# Minibinder design against an Actinomadura STAS domain-containing protein

The target is a STAS domain-containing protein from Actinomadura.

Target sequence: MYAHSAGRRPAPGPGSQRSGAPARPGRPSLETRSRAHGPATVLALAGDLVADTVVTAEARILTTVVLSPRPLRLVLDLSGVGAVDSQGAALLAKTRFAVRAARGTLHLVAPYGSPARRVLNRHLLKSAVQRVEDLDTEFGIAPAGS

Starting binder sequence: SRLEVLFVRVLIRQGASEEGFLEFLMNSSLSEEEFAELIDEFVRANGGSPRERREFRRYWREQQ

A model of the two together, with the target as the first chain:
């Protein structure tokens, strides 16, 4: 049984290795973290937004939509997102529909040159900003030193 | 999917917008049965008739 056939090669099993490097890549991962920012809820995603992680990402997004204070003002912070595949891109597009269904507003943090920004459709790009603080005027948050 | 169904049911109770509700459903991974159930629940929550429910389900099928 597996046990043991792997000894002839250096001890790695016949793996799911597909990256071309001899080391086994870890599985794609995604961490999520939410916080308040004035009247808004900021949900930050860090890691990969791909087939292996989209179910978890969607669960966190949809839960955040239903549990956040009304009126819903969601900021999806994508600055920490690395790889995005077609399923990840579809989830971002679907997020807009979820927020609209909840009668909310959606903004995205997607800095220029970031991987996430490259997959945003035209509707999402209209709501994209470089950082959360770009929304402070809209959220009624006073600038530092005012 | 089961997650999408649960989300939509909660959102119906919170007072989902009709346009946003339909946009979300049309872009979700739902079976025909799941779609029909959620349409029935949404229309019922908003005082709709069986005829309106049938019209929404027909519309969805035509978009497939």
């Amino acid at each position: 049984m597996y046990a043991h056939s792997a000894g002839r090669r250096p001890a790695p099993g016949p793996g799911s290795q597909r990256s071309g490097a001899p080391a086994r890549p870890g599985r794609p991962s995604l961490e999520t973290r939410s916080r308040a920012h004035g009247p808004a809820t900021v949900l930050a995603l860090a890691g990969d937004l791909v087939a292996d992680t989209v179910v978890t990402a969607e669960a966190r997004i949809l839960t955040t939509v239903v549990l956040s204070p009304r009126p819903l003002r969601l900021v999806l912070d994508l600055s920490g997102v690395g790889a995005v595949d077609s399923q990840g891109a579809a989830l971002l597009a679907k997020t807009r529909f979820a927020v609209r269904a909840a009668r909310g507003t959606l903004h995205l943090v997607a800095p220029y040159g970031s991987p996430a920004r490259r997959v945003l459709n035209r509707h999402l790009l209209k709501s994209a900003v470089q950082r959360v603080e770009d929304l402070d005027t809209e959220f009624g948050i006073a600038p530092a030193g005012s | 999917s089961r997650l999408e169904v649960l989300f939509v049911r909660v959102l119906i109770r919170q007072g989902a917008s009709e346009e946003g509700f339909l946009e979300f459903l049309m872009n979700s991974s739902l079976s025909e049965e799941e779609f029909a159930e959620l349409i029935d629940e949404f229309v019922r929550a908003n005082g709709g008739s069986p005829r309106e429910r049938r019209e929404f389900r027909r519309y969805w099928r035509e978009q497939q």

All structures and binding outcomes described here are computed predictions rather than measurements.

## 1. Mutant F7R

With F7R, binding is expected to decrease sharply relative to the baseline, the best design so far, which here is the starting binder. Phe7, on the binder's first helix, lies against a nonpolar patch formed by the target's Leu62, Val65, Val66 and Ala98. The mutant has no reliable docked structure, so its contacts cannot be read. The likely problem is that arginine brings a charge to a surface with nothing to compensate it. Phe7 stays.

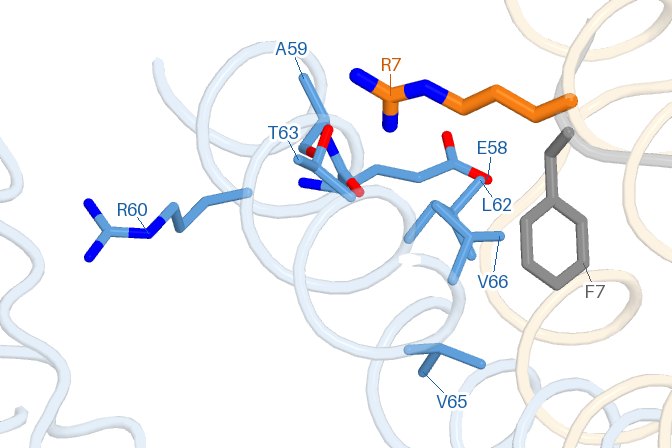
F7R laid onto the baseline pose, with the old side chain in gray, the new one in orange and target residues, including Leu62, Val65 and Val66, in blue. Only one of the repeated predictions is pictured each time, with dashes for its possible hydrogen bonds; the text goes by what most predictions agree on, which may be fewer bonds.

## 2. Mutant V10A

Against the target, V10A is predicted to perform about on par with the baseline. Val10, in the binder's first helix, touches the target's Val66, and the smaller alanine still reaches it. The extra bulk of valine therefore seems to add little. With no clear gain, the baseline keeps Val10.

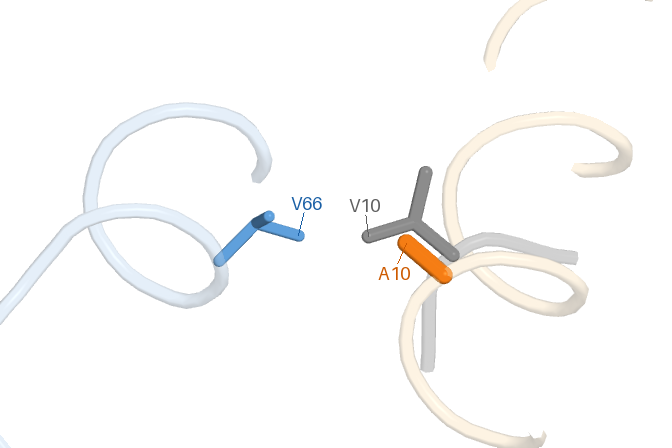
V10A beside the target's Val66.

## 3. Mutant N27L

One would expect N27L to bind the target more tightly than the baseline. Asn27, on the binder's second helix, rests on the target's Phe97. Leucine keeps that contact and also packs against the target's Lys94. An aromatic ring and the hydrocarbon stem of a lysine plausibly suit leucine better than a polar amide. The gain comes even though the binder's Ser17 and Glu23 lose their polar links to the target's Arg100. N27L enters the baseline.

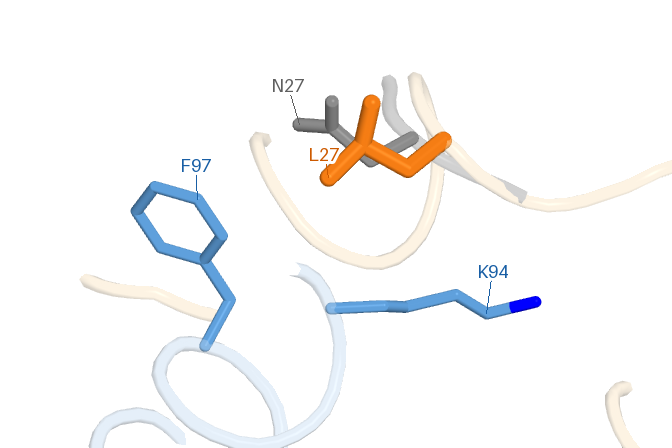
N27L with the target's Lys94 and Phe97.

## 4. Mutant R57L

Once R57L is introduced, binding is expected to increase relative to the baseline. Position 57 is on the binder's fourth helix, and neither residue makes lasting contact with the target. Elsewhere, the binder's Glu19 gains a backbone hydrogen bond to the target's Ala101. An indirect effect on the binder's fold is possible, but the contacts do not establish a cause. R57L is carried forward.

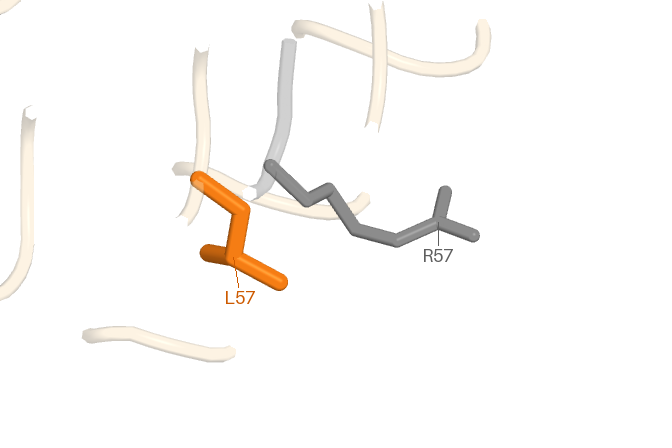
R57L, with no target residue near enough to be drawn.

## 5. Mutant F7Y, E19Q

The mutant combining F7Y and E19Q is predicted to perform far worse than the baseline. The binder's Tyr7 keeps the target's Leu62 and Val66 but loses Val65 and Ala98. On the second helix, Glu19 has a salt bridge to the target's Arg100 and a backbone hydrogen bond to Ala101, whereas neutral Gln19 only grazes Arg100. Poorer nonpolar packing and the lost charge pair could both contribute, and this mutant cannot separate them. Neither mutation is kept.

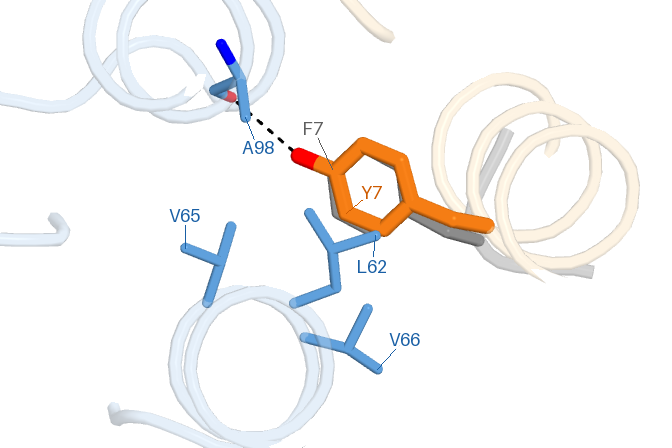
F7Y with the target's Leu62, Val65, Val66 and Ala98.

## 6. Mutant G20I

One would expect G20I to bind much more weakly than the baseline. Gly20, in the binder's second helix, just brushes the target's Phe97, Arg100 and Ala101. This might look like a gap worth filling, but with isoleucine the complex cannot be modelled confidently. Glycine probably lets the helix approach the target more closely than a branched side chain allows. Gly20 remains.

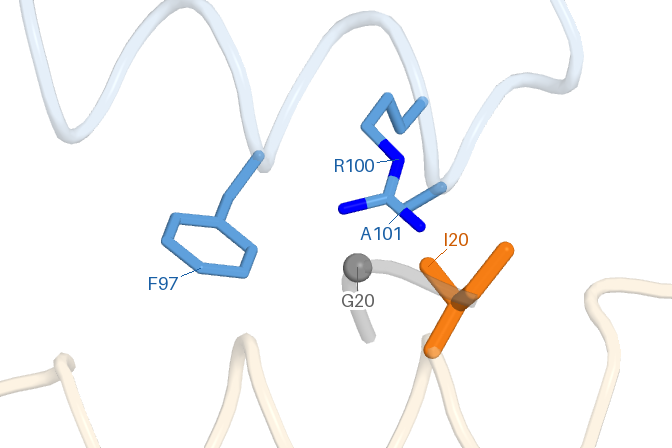
G20I facing the target's Phe97, Arg100 and Ala101.

## 7. Mutant G15Q, G20R

With G15Q and G20R together, binding is expected to fall steeply from the baseline. Gly15 lies in the loop between the binder's first two helices, where its backbone hydrogen-bonds to the target's Arg103. The mutant yields no dependable pose. Glutamine may hinder a turn that glycine makes easily, while arginine at position 20 would add bulk and positive charge near the target's Arg100. Either could be responsible, and both are dropped.

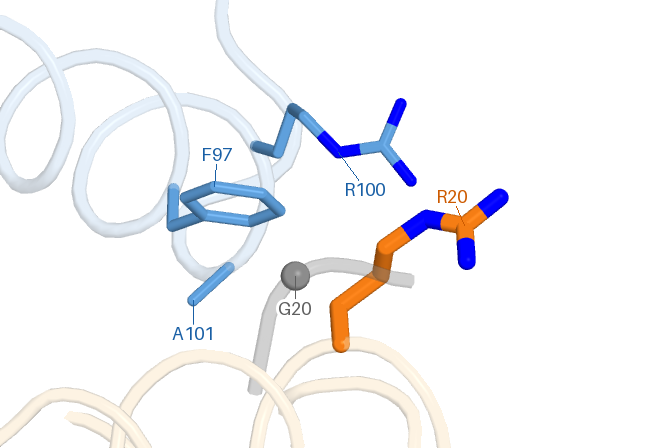
G20R with the target's Phe97, Arg100 and Ala101.

## 8. Mutant A16G, E23Q

Against the target, A16G with E23Q is predicted to do far worse than the baseline. In the binder's loop, Gly16 keeps the backbone hydrogen bond that Ala16 makes to the target's Arg103. On the second helix, Gln23 packs on the target's Phe97 as Glu23 does, and adds a hydrogen bond to Arg100. Elsewhere, the binder's Glu4 stops packing on the target's Glu58, and Glu19 loses its backbone bond to Ala101.

These small shifts hardly explain so large a drop. A floppier loop or the loss of negative charge near Arg100 may matter. The baseline is unchanged.

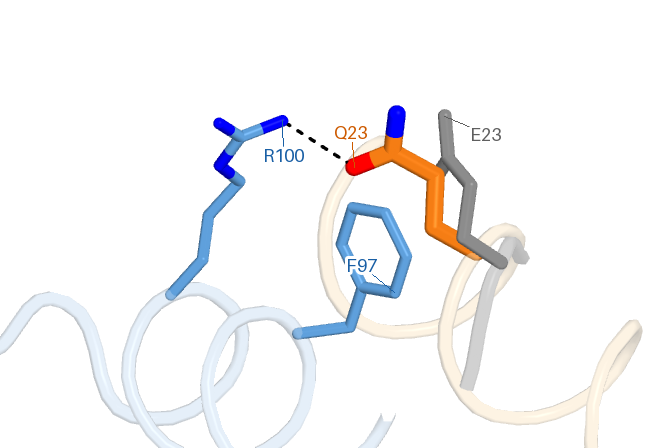
E23Q with the target's Phe97 and Arg100.

## 9. Mutant L3R, F21H

One would expect the mutant carrying L3R and F21H to bind far less tightly than the baseline. Leu3, early in the binder's first helix, covers the target's Glu58, Ala59 and Leu62, while Phe21 on the second helix scarcely reaches Ala101. No trustworthy pose emerges, despite the chance for arginine to pair with Glu58. Both mutations make a nonpolar position polar, which could disrupt the interface or the binder's own packing. Neither is retained.

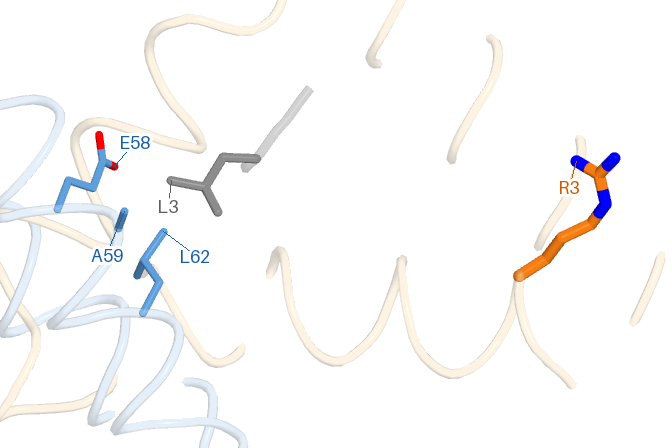
L3R laid onto the baseline pose, with the target's Glu58, Ala59 and Leu62.

## 10. Mutant S17W, F24Y, L27Q

Once S17W, F24Y and L27Q are combined, binding is expected to decrease greatly relative to the baseline. In the binder's loop, Trp17 lies against the target's Arg100 and Arg103, keeping serine's backbone bond to Ala101 but not its packing there. On the second helix, Phe24 contacts the target's Leu62, Lys94, Phe97 and Ala98, and Tyr24 loses Leu62. Gln27 still packs on Lys94 and Phe97 but lacks Leu27's backbone hydrogen bond to Lys94.

The binder's Gln14 and Ala16 also lose hydrogen bonds, to the target's Val66 and Arg103 respectively. Added polarity at positions 24 and 27 is a plausible cost, though no single mutation can be blamed. All three are discarded.

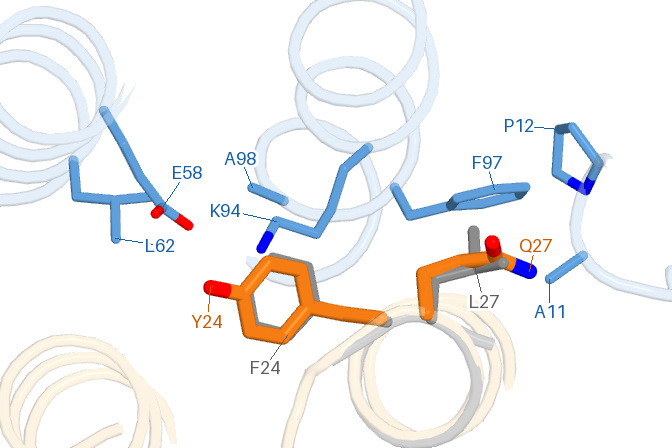
F24Y and L27Q, with the old binder laid onto the new pose, near the target's Leu62, Lys94, Phe97 and Ala98.

## 11. Mutant F7Y

On its own, F7Y is predicted to perform far worse than the baseline. The binder's Tyr7 again gives up the target's Val65 and Ala98 while holding Leu62 and Val66, and this time it packs on and hydrogen-bonds to Thr63. The binder's Leu11 shifts from the target's Ala101 to Val66. The hydroxyl appears to displace the ring from its nonpolar seat, at a cost the new hydrogen bond does not repay. F7Y could thus account for the loss in mutant 5, leaving the effect of E19Q unknown. Phe7 stays.

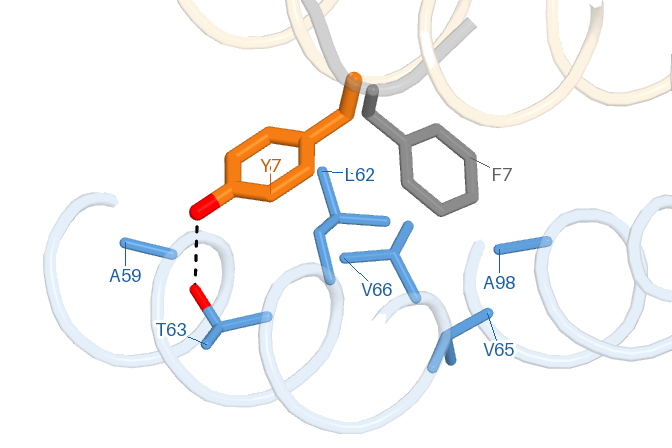
F7Y with the target's Leu62, Thr63, Val65, Val66 and Ala98.

## 12. Mutant L27N

One would expect the reversion L27N to bind more weakly than the baseline. The binder's Asn27 keeps the backbone hydrogen bond to the target's Lys94 and the contact with Phe97, but no longer packs against Lys94. This mirrors mutant 3 and supports the inference that leucine helps through nonpolar coverage of the lysine. Leu27 is kept.

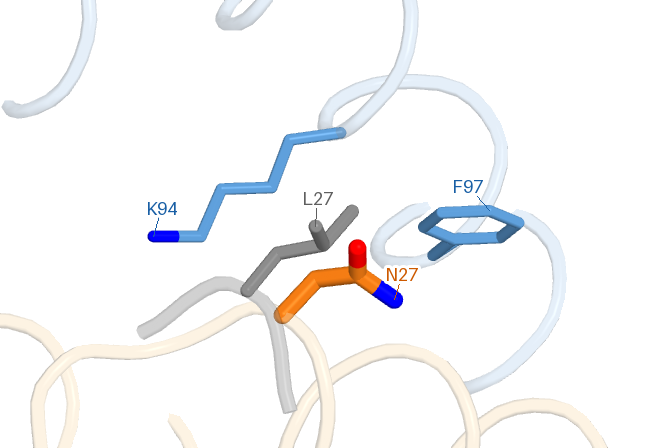
L27N with the target's Lys94 and Phe97.

## 13. Mutant F21L, M26I

With F21L and M26I, binding is expected to increase over the baseline. Both lie on the binder's second helix. Leu21 packs against the target's Ala101, which Phe21 only skims, while neither Met26 nor Ile26 steadily touches the target. The binder's Ser17 regains a hydrogen bond to the backbone of the target's Arg100, while Gln14 and Glu19 lose theirs to Val66 and Ala101. A closer fit at Ala101 is the visible explanation, but M26I may contribute through the fold. Both join the baseline.

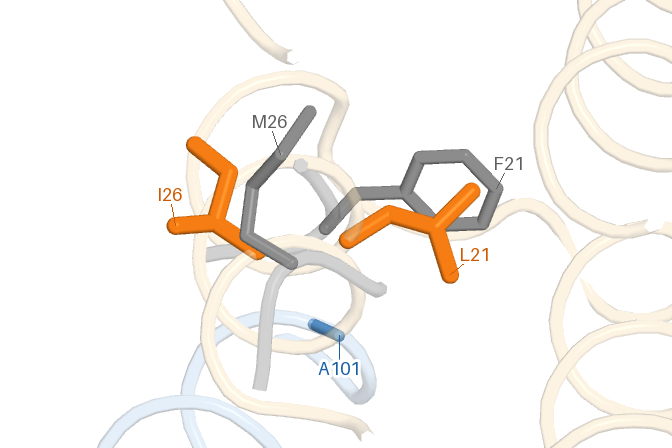
F21L and M26I, with the target's Ala101.

## 14. Mutant G20E

Against the target, G20E is predicted to perform worse than the baseline. Unlike glycine, the binder's Glu20 packs firmly on the target's Arg100 and Ala101, and it forms a salt bridge with Arg100. However, the binder's Ser17 and Glu19 lose their bonds to that arginine, and Phe24 loses contact with the target's Phe97. A flexible, complementary side chain seems easier to accommodate than isoleucine, yet still displaces useful neighbors. Gly20 remains.

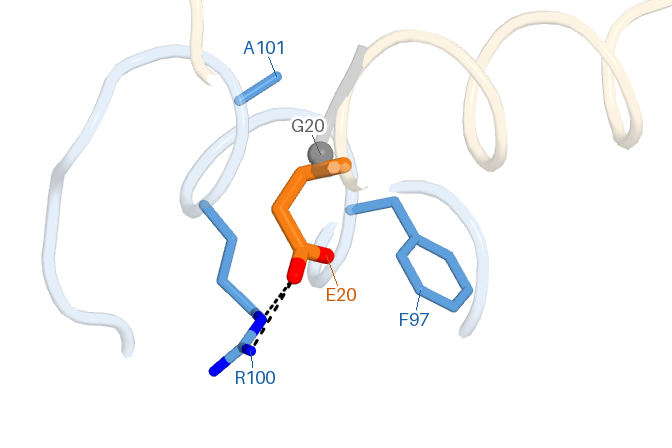
G20E with the target's Phe97, Arg100 and Ala101.

## 15. Mutant V8T, S17D, R53S

One would expect the combination of V8T, S17D and R53S to bind more tightly than the baseline. Binder positions 8 and 53, on the first and fourth helices, have no persistent target contact before or after. In the loop, Ser17 hydrogen-bonds to the backbones of the target's Arg100 and Ala101 and packs on Arg103. Asp17 keeps the Ala101 bond, packs on all three and forms salt bridges with both arginines, while the binder's Glu19 gives up its bridge to Arg100.

A short acidic side chain between positive charges is the most evident source of the gain, although S17D is not tested alone. All three mutations are carried forward.

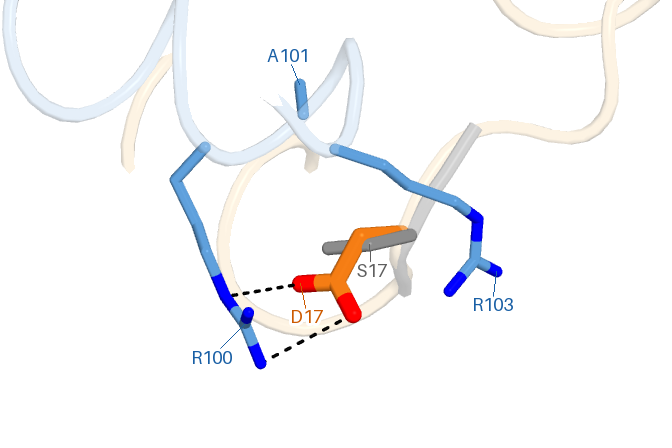
S17D with the target's Arg100, Ala101 and Arg103.

## 16. Mutant F7M, G15E, G20W

Once F7M, G15E and G20W are introduced, binding is expected to drop far below the baseline. The mutant cannot be placed on the target with confidence. Methionine removes the binder's ring from the target's Leu62, Val65, Val66 and Ala98, glutamate replaces the loop glycine that bonds to Arg103, and tryptophan probably crowds the space by Phe97, Arg100 and Ala101. Their separate effects are unresolved, and none is kept.

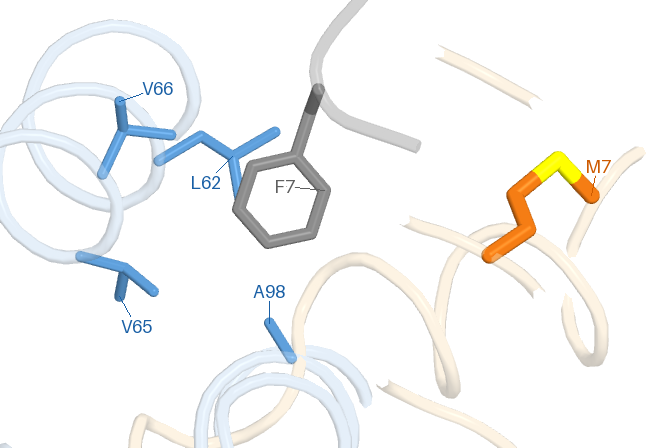
F7M laid onto the baseline pose, with the target's Leu62, Val65, Val66 and Ala98.

## The final design

The best design is mutant 15, which differs from the start by V8T, S17D, F21L, M26I, N27L, R53S and R57L. It is predicted to bind far better than the starting binder, with a confidently modelled interface.

Final binder sequence: SRLEVLFTRVLIRQGADEEGLLEFLILSSLSEEEFAELIDEFVRANGGSPRESREFLRYWREQQ

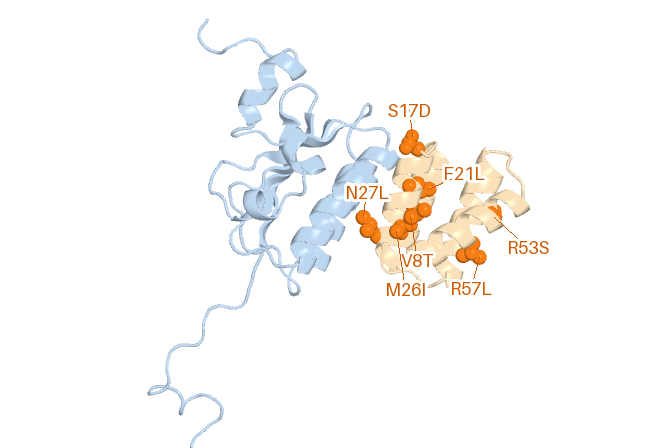
The whole final complex, with the target in pale blue, the binder in pale orange and the side chains that differ from the start as orange spheres.

## What the predictions favor against this target

The predictions favor nonpolar side chains over the target's helical surface at Leu62, Val65, Val66, Phe97, Ala98 and Ala101. On the binder, the clearest preferences are phenylalanine at position 7, where even an added hydroxyl is costly, and leucine over asparagine at 27. Leu3, Leu11, Leu21 and Phe24 complete this surface, though none is tested alone. Position 10 accepts valine or alanine.

Around the target's Arg100 and Arg103, the best design pairs Asp17 with both charges and offers backbone hydrogen bonds from Gly15 and Ala16, with Glu23 packing on the nearby Phe97. At the edges, the binder's Glu4 pairs with the target's Lys94 and Gln14 bonds to Arg70, both untested. Away from the interface, Leu57 is favored for reasons that remain unclear.

The predictions argue against polar groups in the nonpolar center and against replacing Gly20, where every substitution tried, alone or in combination, fares worse. Gly15 and Ala16 are also safer left in place, although that evidence comes only from combined mutants. A new hydrogen bond or salt bridge is a poor trade here when it disturbs the surrounding packing.